Biochemist: The target is a calcium-binding protein from Bradyrhizobium, possibly just one domain, and the binder is a nanobody, numbered sequentially along its chain.

Target: MTNQIGQDVITANGGSDQFNFVGFGSQAIINGPAHVDIVDHSTGLTVTVNSGNQIDTISGFGHDPLGVIDLANGAGNYHSVADIMSALRSDGHGGTVLALGSGPDAGSIDFVDAAISQLHASNFAIV

Starting binder: QVQLQESGGGLVQAGGSLRLSCAASGNTSSILLMGWYRQAPGKEREFVAAIRKYGATLYADSVKGRFTISRDNAKNTVYLQMNSLKPEDTAVYYCASGGLAYWGQGTQVTVSS

The predicted pose of the binder on its target:
Amino acid sequence: MTNQIGQDVITANGGSDQFNFVGFGSQAIINGPAHVDIVDHSTGLTVTVNSGNQIDTISGFGHDPLGVIDLANGAGNYHSVADIMSALRSDGHGGTVLALGSGPDAGSIDFVDAAISQLHASNFAIV
Amino acid sequence: QVQLQESGGGLVQAGGSLRLSCAASGNTSSILLMGWYRQAPGKEREFVAAIRKYGATLYADSVKGRFTISRDNAKNTVYLQMNSLKPEDTAVYYCASGGLAYWGQGTQVTVSS
């Protein structure tokens, strides 16, 4: 392991993509309606979500205590991190889901393999 | 596109303290995470501590309570205050910045018994 393994910044602009992050302080920027599968084997991954109508999954996030989900540009229509924390629900399979708004067009983020107890206020920001 | 310069290493007796610094230059506006790794002779590089631009920190269990990471965003500089040093803390300490894993050249810390 002599060099970086992951990418510095990955931008997804719609469609379906899968990314595997290794390393330190990587970023995923998700724009527009996209379905992004993220595998987080890194330290301090930042995932920036710019839309409330996309469906994303993230595995490994519960083992990345410095990982952050940035809800940007009104994504999910959350107004505080406390509201985000109150909205977390079990996905029924050992993970946690966060709805990105309400109504039939709302997206979601599924933190596969992360129980609600593994997610903390410091893992979320509204930007 | 980011350059990292570590400083502050040296020789110290067990129980003593050192303060490491890492100044970042170049395209620093996108750096969200900075931290420290260390590598002792014959061992793999291991995580020590990290700090987000706006406050959250993480420490390896072996240093928790003894080391403190802090950051001066105006200077793009991260610090590692190392107290109660032990011989097993002897290593080359590397600064890391987020995005691409940029590494400094390392600074030697030697803790004598």

Where is the site?

Structural biologist: It spans loops and strands around target F24, which binder L33, Y37, A50 and A96 surround. Binder R52 hydrogen-bonds to the target's 44–46 stretch and L66 backbone. All structures and outcomes here are computed, so real binding may differ.

Biochemist: True or false: G to P at position 35, G to A at position 98 and L to T at position 100 boost predicted affinity.

Structural biologist: Binder G35 in CDR1 grazes target F24; in CDR3, G98 grazes target D8, F24 and G25, and L100 target Q7 and D8. False; it falls sharply, with no reliable pose. Proline may distort the strand, but the mutations are inseparable.

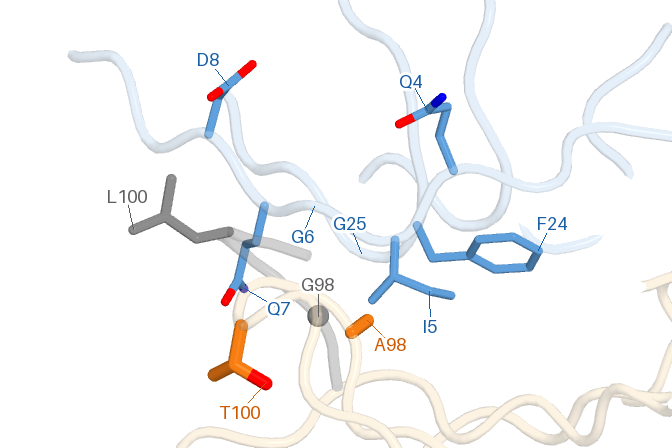
G to A at position 98 and L to T at position 100 near target Q7, D8 and F24, with old side chains gray, new ones orange and target residues blue. Here and below, any dashes link polar atoms that lie close in one sampled model; the description keeps to bonds found in a majority of the models.

Biochemist: Do G to M at position 98, G to V at position 99 and L to Y at position 100 help or hurt?

Structural biologist: Binder G98 and L100 touch lightly, while G99 hydrogen-bonds to target G25, backbone to backbone. They hurt predicted binding badly. No convincing pose emerges; three larger residues may crowd CDR3.

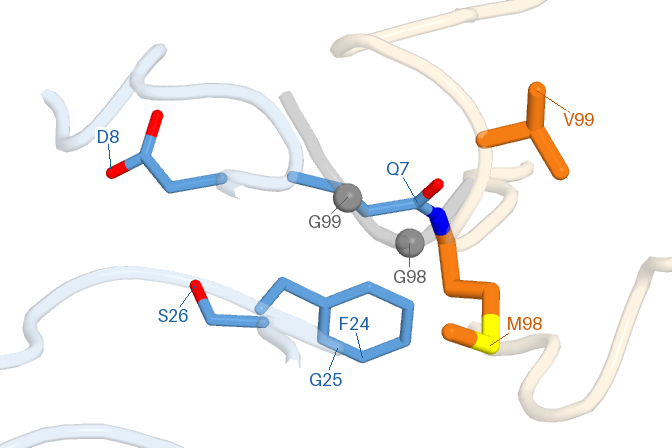
G to M at position 98 and G to V at position 99 near target F24 and G25.

Biochemist: Characterise the effect of L to D at position 58 with G to F at position 99.

Structural biologist: Binder L58 in CDR2 rests on target P65 and L66, and G99 bonds to target G25. Neutral: predicted binding barely changes, so the starting design stays. Those contacts persist, while binder F99 meets target Q27 and binder F47 target T43. Opposing effects could be cancelling.

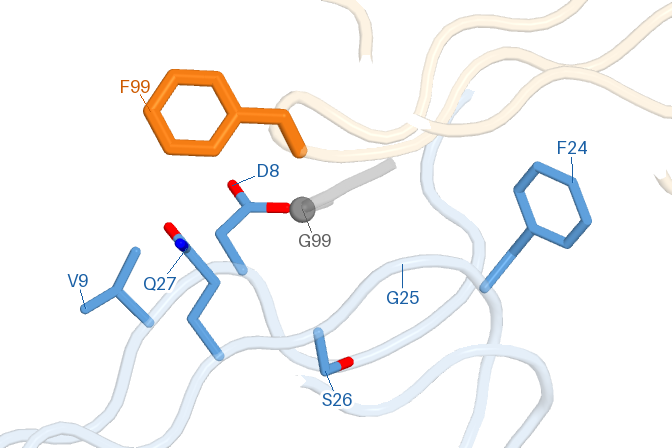
G to F at position 99 near target G25 and Q27.

Biochemist: Do L to K at position 32 and Y to G at position 102 disrupt association?

Structural biologist: Binder L32 in CDR1 lies against target Q27 and T46; Y102 in CDR3 brushes target D8. No, predicted association improves, making this the best design so far. Binder K32 keeps both contacts and adds a salt bridge to target D70, a plausible cause. However, binder G102 also grazes target I5, and A96 now packs there.

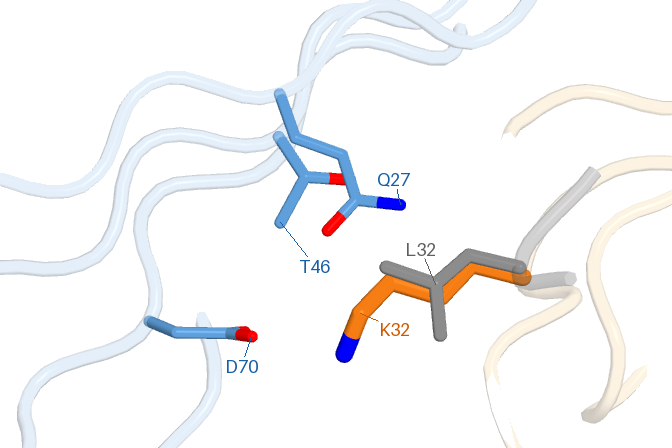
L to K at position 32 with target Q27, T46 and D70.

Biochemist: True or false: G to T at position 99 and G to M at position 102 raise affinity.

Structural biologist: Binder G99 now skims target Q7, G25 and Q27, and G102 target I5. False; predicted affinity drops. Both replacements touch just as lightly and binder W103 gains target N3, so contacts don't explain it.

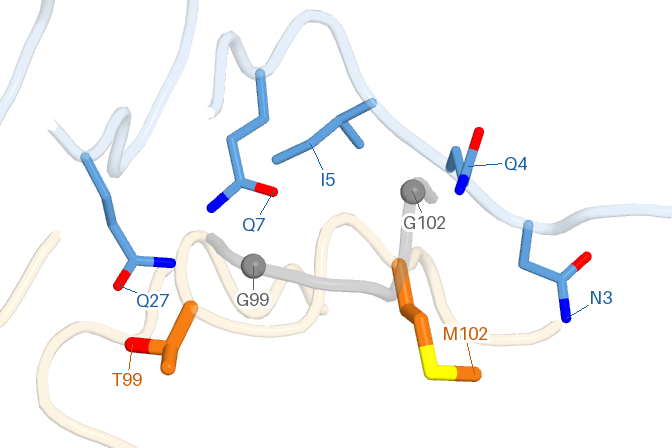
G to T at position 99 and G to M at position 102 near target I5, Q7 and Q27.

Biochemist: Do L to I at position 33, T to H at position 57 and G to F at position 99 help or hurt?

Structural biologist: Binder L33 in CDR1 contacts target F24, G25 and G44; T57 in CDR2 grazes target L66; G99 touches little. They help in the model, and all carry forward. Binder I33 packs on target F24 and L66, H57 stays peripheral, and F99 covers target Q7 and V9. The added nonpolar packing probably outweighs lost contacts from binder A96 and L100.

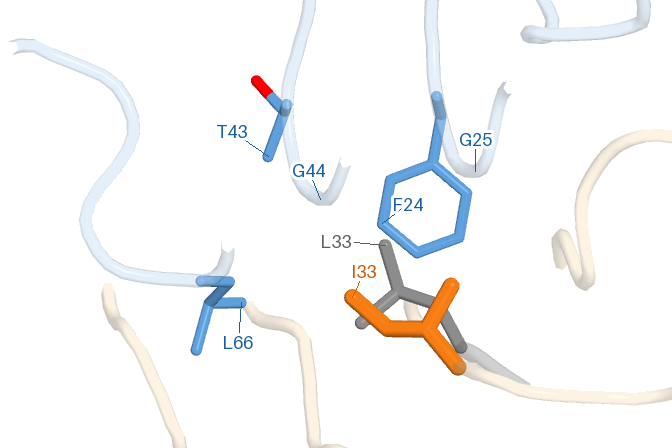
L to I at position 33 near target F24, G44 and L66.

Biochemist: Characterise G to P at position 98 with L to V at position 100.

Structural biologist: Binder G98 skims target I5, F24 and G25, and L100 has no lasting contact. Favourable: predicted binding improves, giving a new best design so far. Binder P98 settles on target F24 and G25, and V100 on target I5. The binder's framework residues Y37 and F47 reach target T2 and M1 respectively. Proline may stiffen CDR3 in a fitting shape.

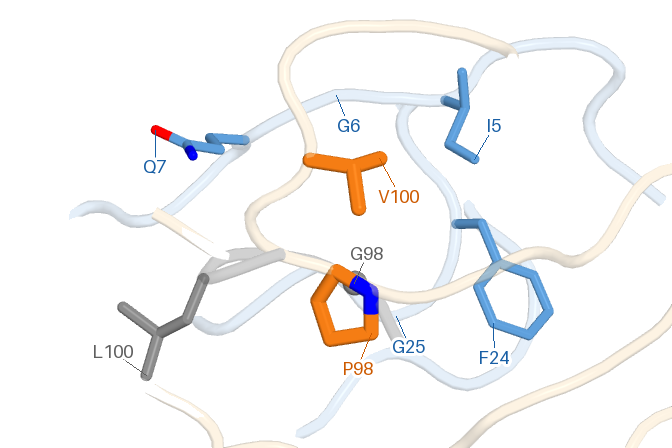
G to P at position 98 and L to V at position 100 near target I5, F24 and G25.

Biochemist: Do R to G at position 52, S to L at position 97 and V to L at position 100 disrupt association?

Structural biologist: Binder R52 in CDR2 hydrogen-bonds to target T46 and the G44 and L66 backbones, and leans on target V68. Binder S97 grazes target I5 and F24; V100 packs on that I5. Yes, severely, the model predicts. Binder G52 and L97 make only glancing contact, and L100 nothing steady. Losing arginine's hydrogen bonds probably contributes.

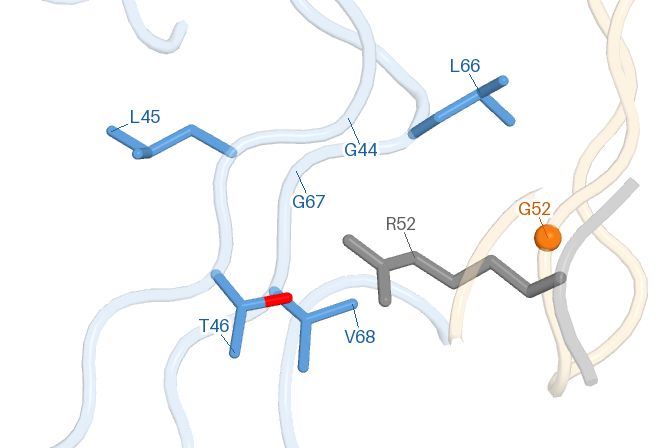
R to G at position 52 near target G44, T46, L66 and V68.

Biochemist: True or false: M to V at position 34 and F to M at position 99 boost affinity.

Structural biologist: Binder M34 in CDR1 brushes target F24; F99 packs on target Q7 and V9, with a backbone hydrogen bond to the former. False; predicted affinity plunges. Binder V34 still brushes the target, but M99 holds nothing steadily. A flexible chain may replace a flat ring poorly.

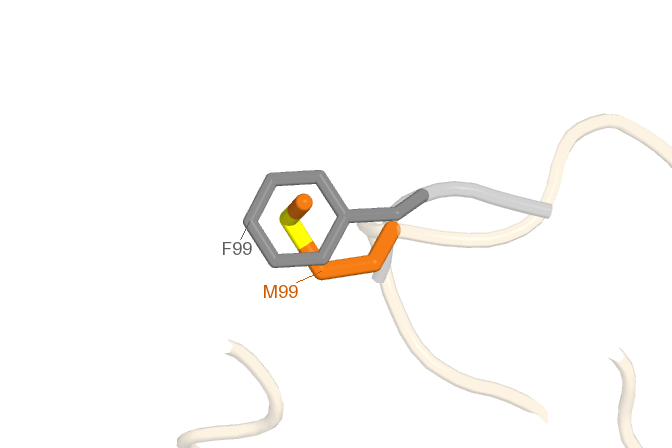
F to M at position 99, with the old binder laid onto the new pose and no target residue near enough to draw.

Biochemist: Do G to L at position 35 and V to L at position 100 help or hurt?

Structural biologist: Binder G35 grazes target F24, and V100 sits on target I5. They hurt greatly in the prediction, leaving no dependable pose. Earlier designs accommodate L100, so I suspect position 35 lacks room.

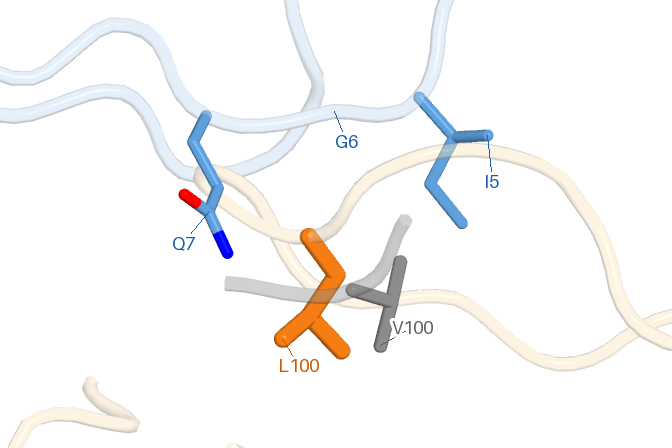
V to L at position 100, laid onto the earlier design's pose, near target I5, G6 and Q7.

Biochemist: Characterise P to L at position 98 with F to Q at position 99.

Structural biologist: Binder P98 rests on target F24 and G25, and F99 on target Q7 and V9. Strongly unfavourable: predicted binding suffers, and the pose is uncertain. Removing both rings may cost CDR3 its shape and packing.

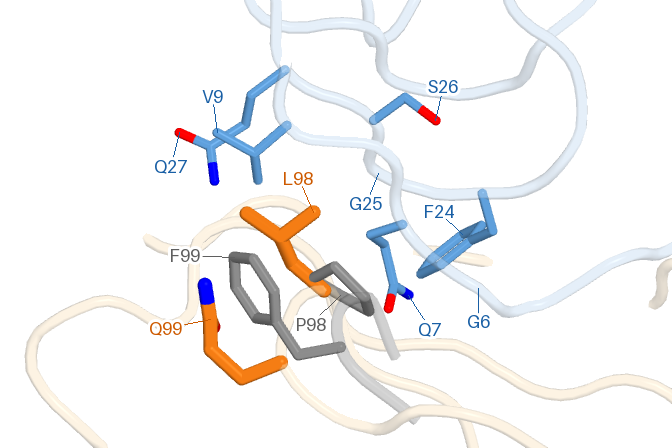
P to L at position 98 and F to Q at position 99 near target Q7, V9 and F24.

Biochemist: Do A to Y at position 56 and F to I at position 99 disrupt association?

Structural biologist: Binder A56 in CDR2 skims target L66; F99 covers target Q7 and V9. Yes, a large loss is predicted. Binder Y56 finds target S122, but I99 only grazes target Q7, and V100 leaves target I5. Being hydrophobic seems insufficient at position 99.

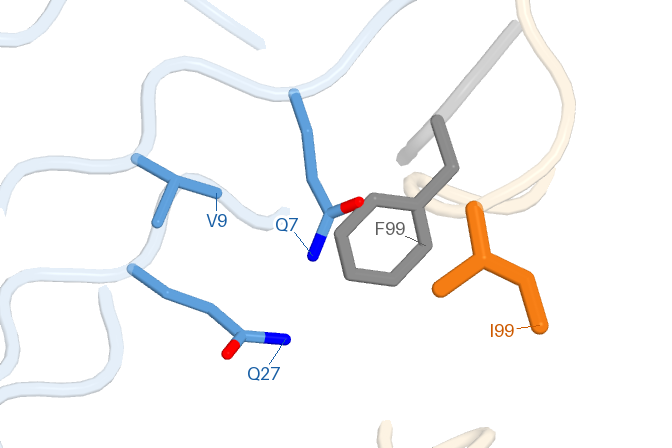
F to I at position 99 near target Q7, V9 and Q27.

Biochemist: True or false: S to Y at position 30 and L to R at position 58 raise affinity.

Structural biologist: Binder S30 in CDR1 makes a backbone hydrogen bond with target Q27; L58 contacts target M1, P65 and L66. False; predicted affinity falls steeply. Binder Y30 loses the bond, R58 loses target M1, and Y37 releases target T2. Bulk may dislodge the target's N-terminus; charge alone is doubtful, since aspartate at 58 appears in a neutral design.

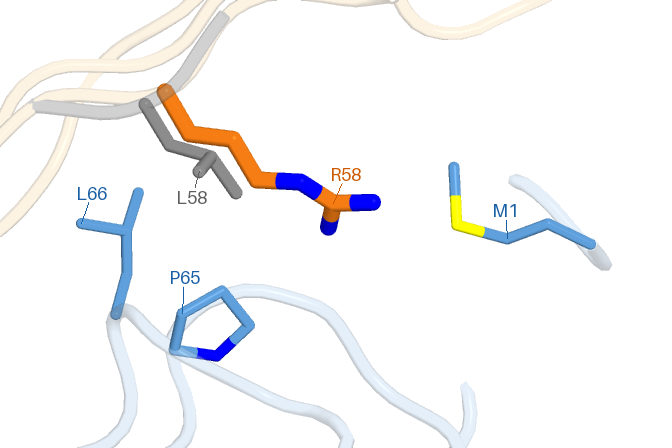
L to R at position 58 with target M1, P65 and L66.

Biochemist: Do S to R at position 30 and A to S at position 96 help or hurt?

Structural biologist: Binder S30 bonds to target Q27, and A96 in CDR3 abuts target F24. They hurt predicted binding heavily. Both contacts survive, but binder K32 loses target T46 and Y37 loses target T2. A hydroxyl may suit that aromatic neighbour poorly, though the cause is unclear.

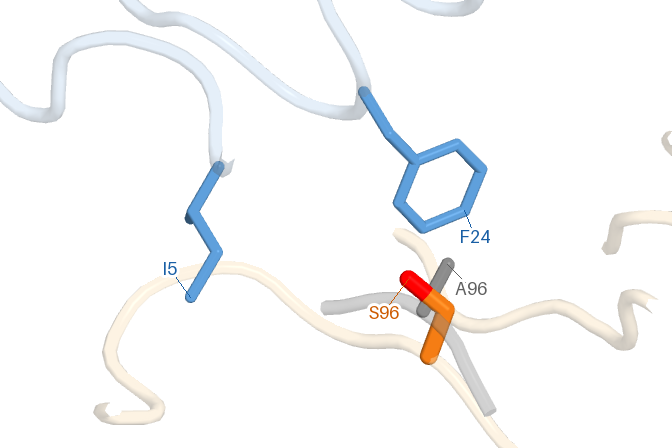
A to S at position 96 near target I5 and F24.

Biochemist: Characterise R to A at position 52, S to N at position 97 and F to E at position 99.

Structural biologist: Binder R52 bonds to target G44, T46 and L66, S97 touches lightly, and F99 covers target Q7 and V9. Very unfavourable, by prediction. Binder A52 merely packs on target L66, N97 remains marginal, and E99 only skims target Q7. Two likely anchors vanish together.

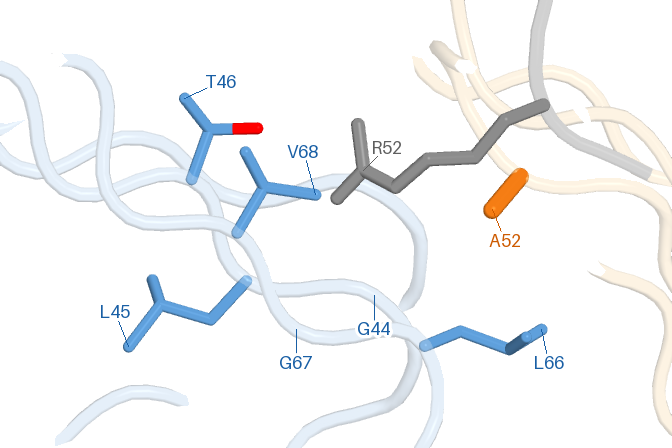
R to A at position 52 near target G44, T46, L66 and V68.

Biochemist: Do K to L at position 32 and P to G at position 98 disrupt association?

Structural biologist: Binder K32 contacts target T46 and D70; P98 lies on target F24 and G25. Yes, predicted association weakens greatly. Binder L32 keeps target T46 without the salt bridge, G98 touches loosely, and the framework releases target M1 and T2. Lost charge pairing and a floppier loop could both matter.

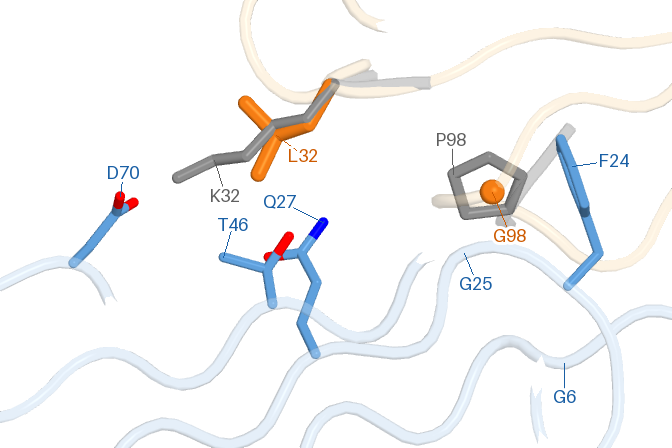
P to G at position 98 and K to L at position 32 near target F24, G25, T46 and D70.

Biochemist: True or false: K to T at position 32 and F to M at position 99 boost affinity.

Structural biologist: Binder K32 pairs with target D70, and F99 covers target Q7 and V9. False; predicted affinity declines. Neither replacement keeps steady contact; threonine is short and uncharged, and methionine again seems a poor stand-in. Contacts don't explain why this loss is milder than the other with M99.

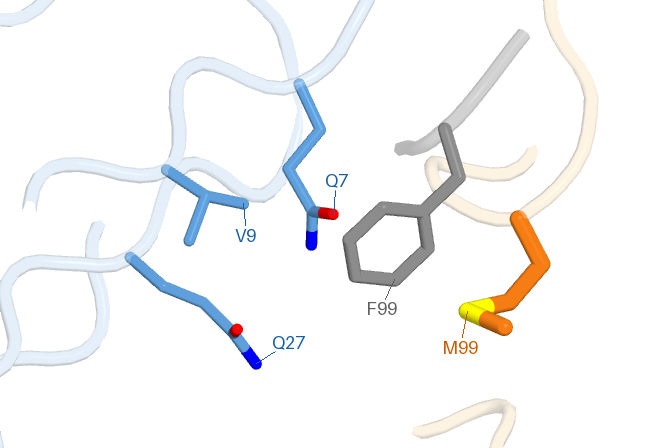
F to M at position 99 near target Q7, V9 and Q27.

Biochemist: Which design is best overall?

Structural biologist: The one carrying K32, I33, H57, P98, F99, V100 and G102. Its predicted binding far surpasses the start, with a confidently modelled interface.

Its sequence: QVQLQESGGGLVQAGGSLRLSCAASGNTSSIKIMGWYRQAPGKEREFVAAIRKYGAHLYADSVKGRFTISRDNAKNTVYLQMNSLKPEDTAVYYCASPFVAGWGQGTQVTVSS

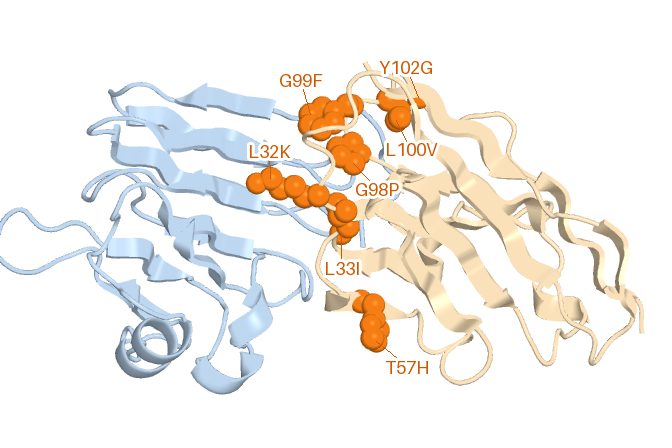
The final complex, target pale blue and binder pale orange, with side chains differing from the start as orange spheres.

Biochemist: What does this target want from a binder?

Structural biologist: The predictions favour enclosing target F24 with binder I33, Y37, A50, A96 and P98. They favour lysine at 32 for target D70, and arginine at 52 for hydrogen bonds to target G44, T46 and L66. Phenylalanine at 99 suits target Q7 and V9, and valine at 100 suits target I5, while binder Y37, F47 and L58 hold the target's N-terminus.

They disfavour replacing binder G35, enlarging S30, shortening R52, removing K32's charge, or trading away the rings at 98 and 99. Every mutation comes with others, so each individual preference remains an inference.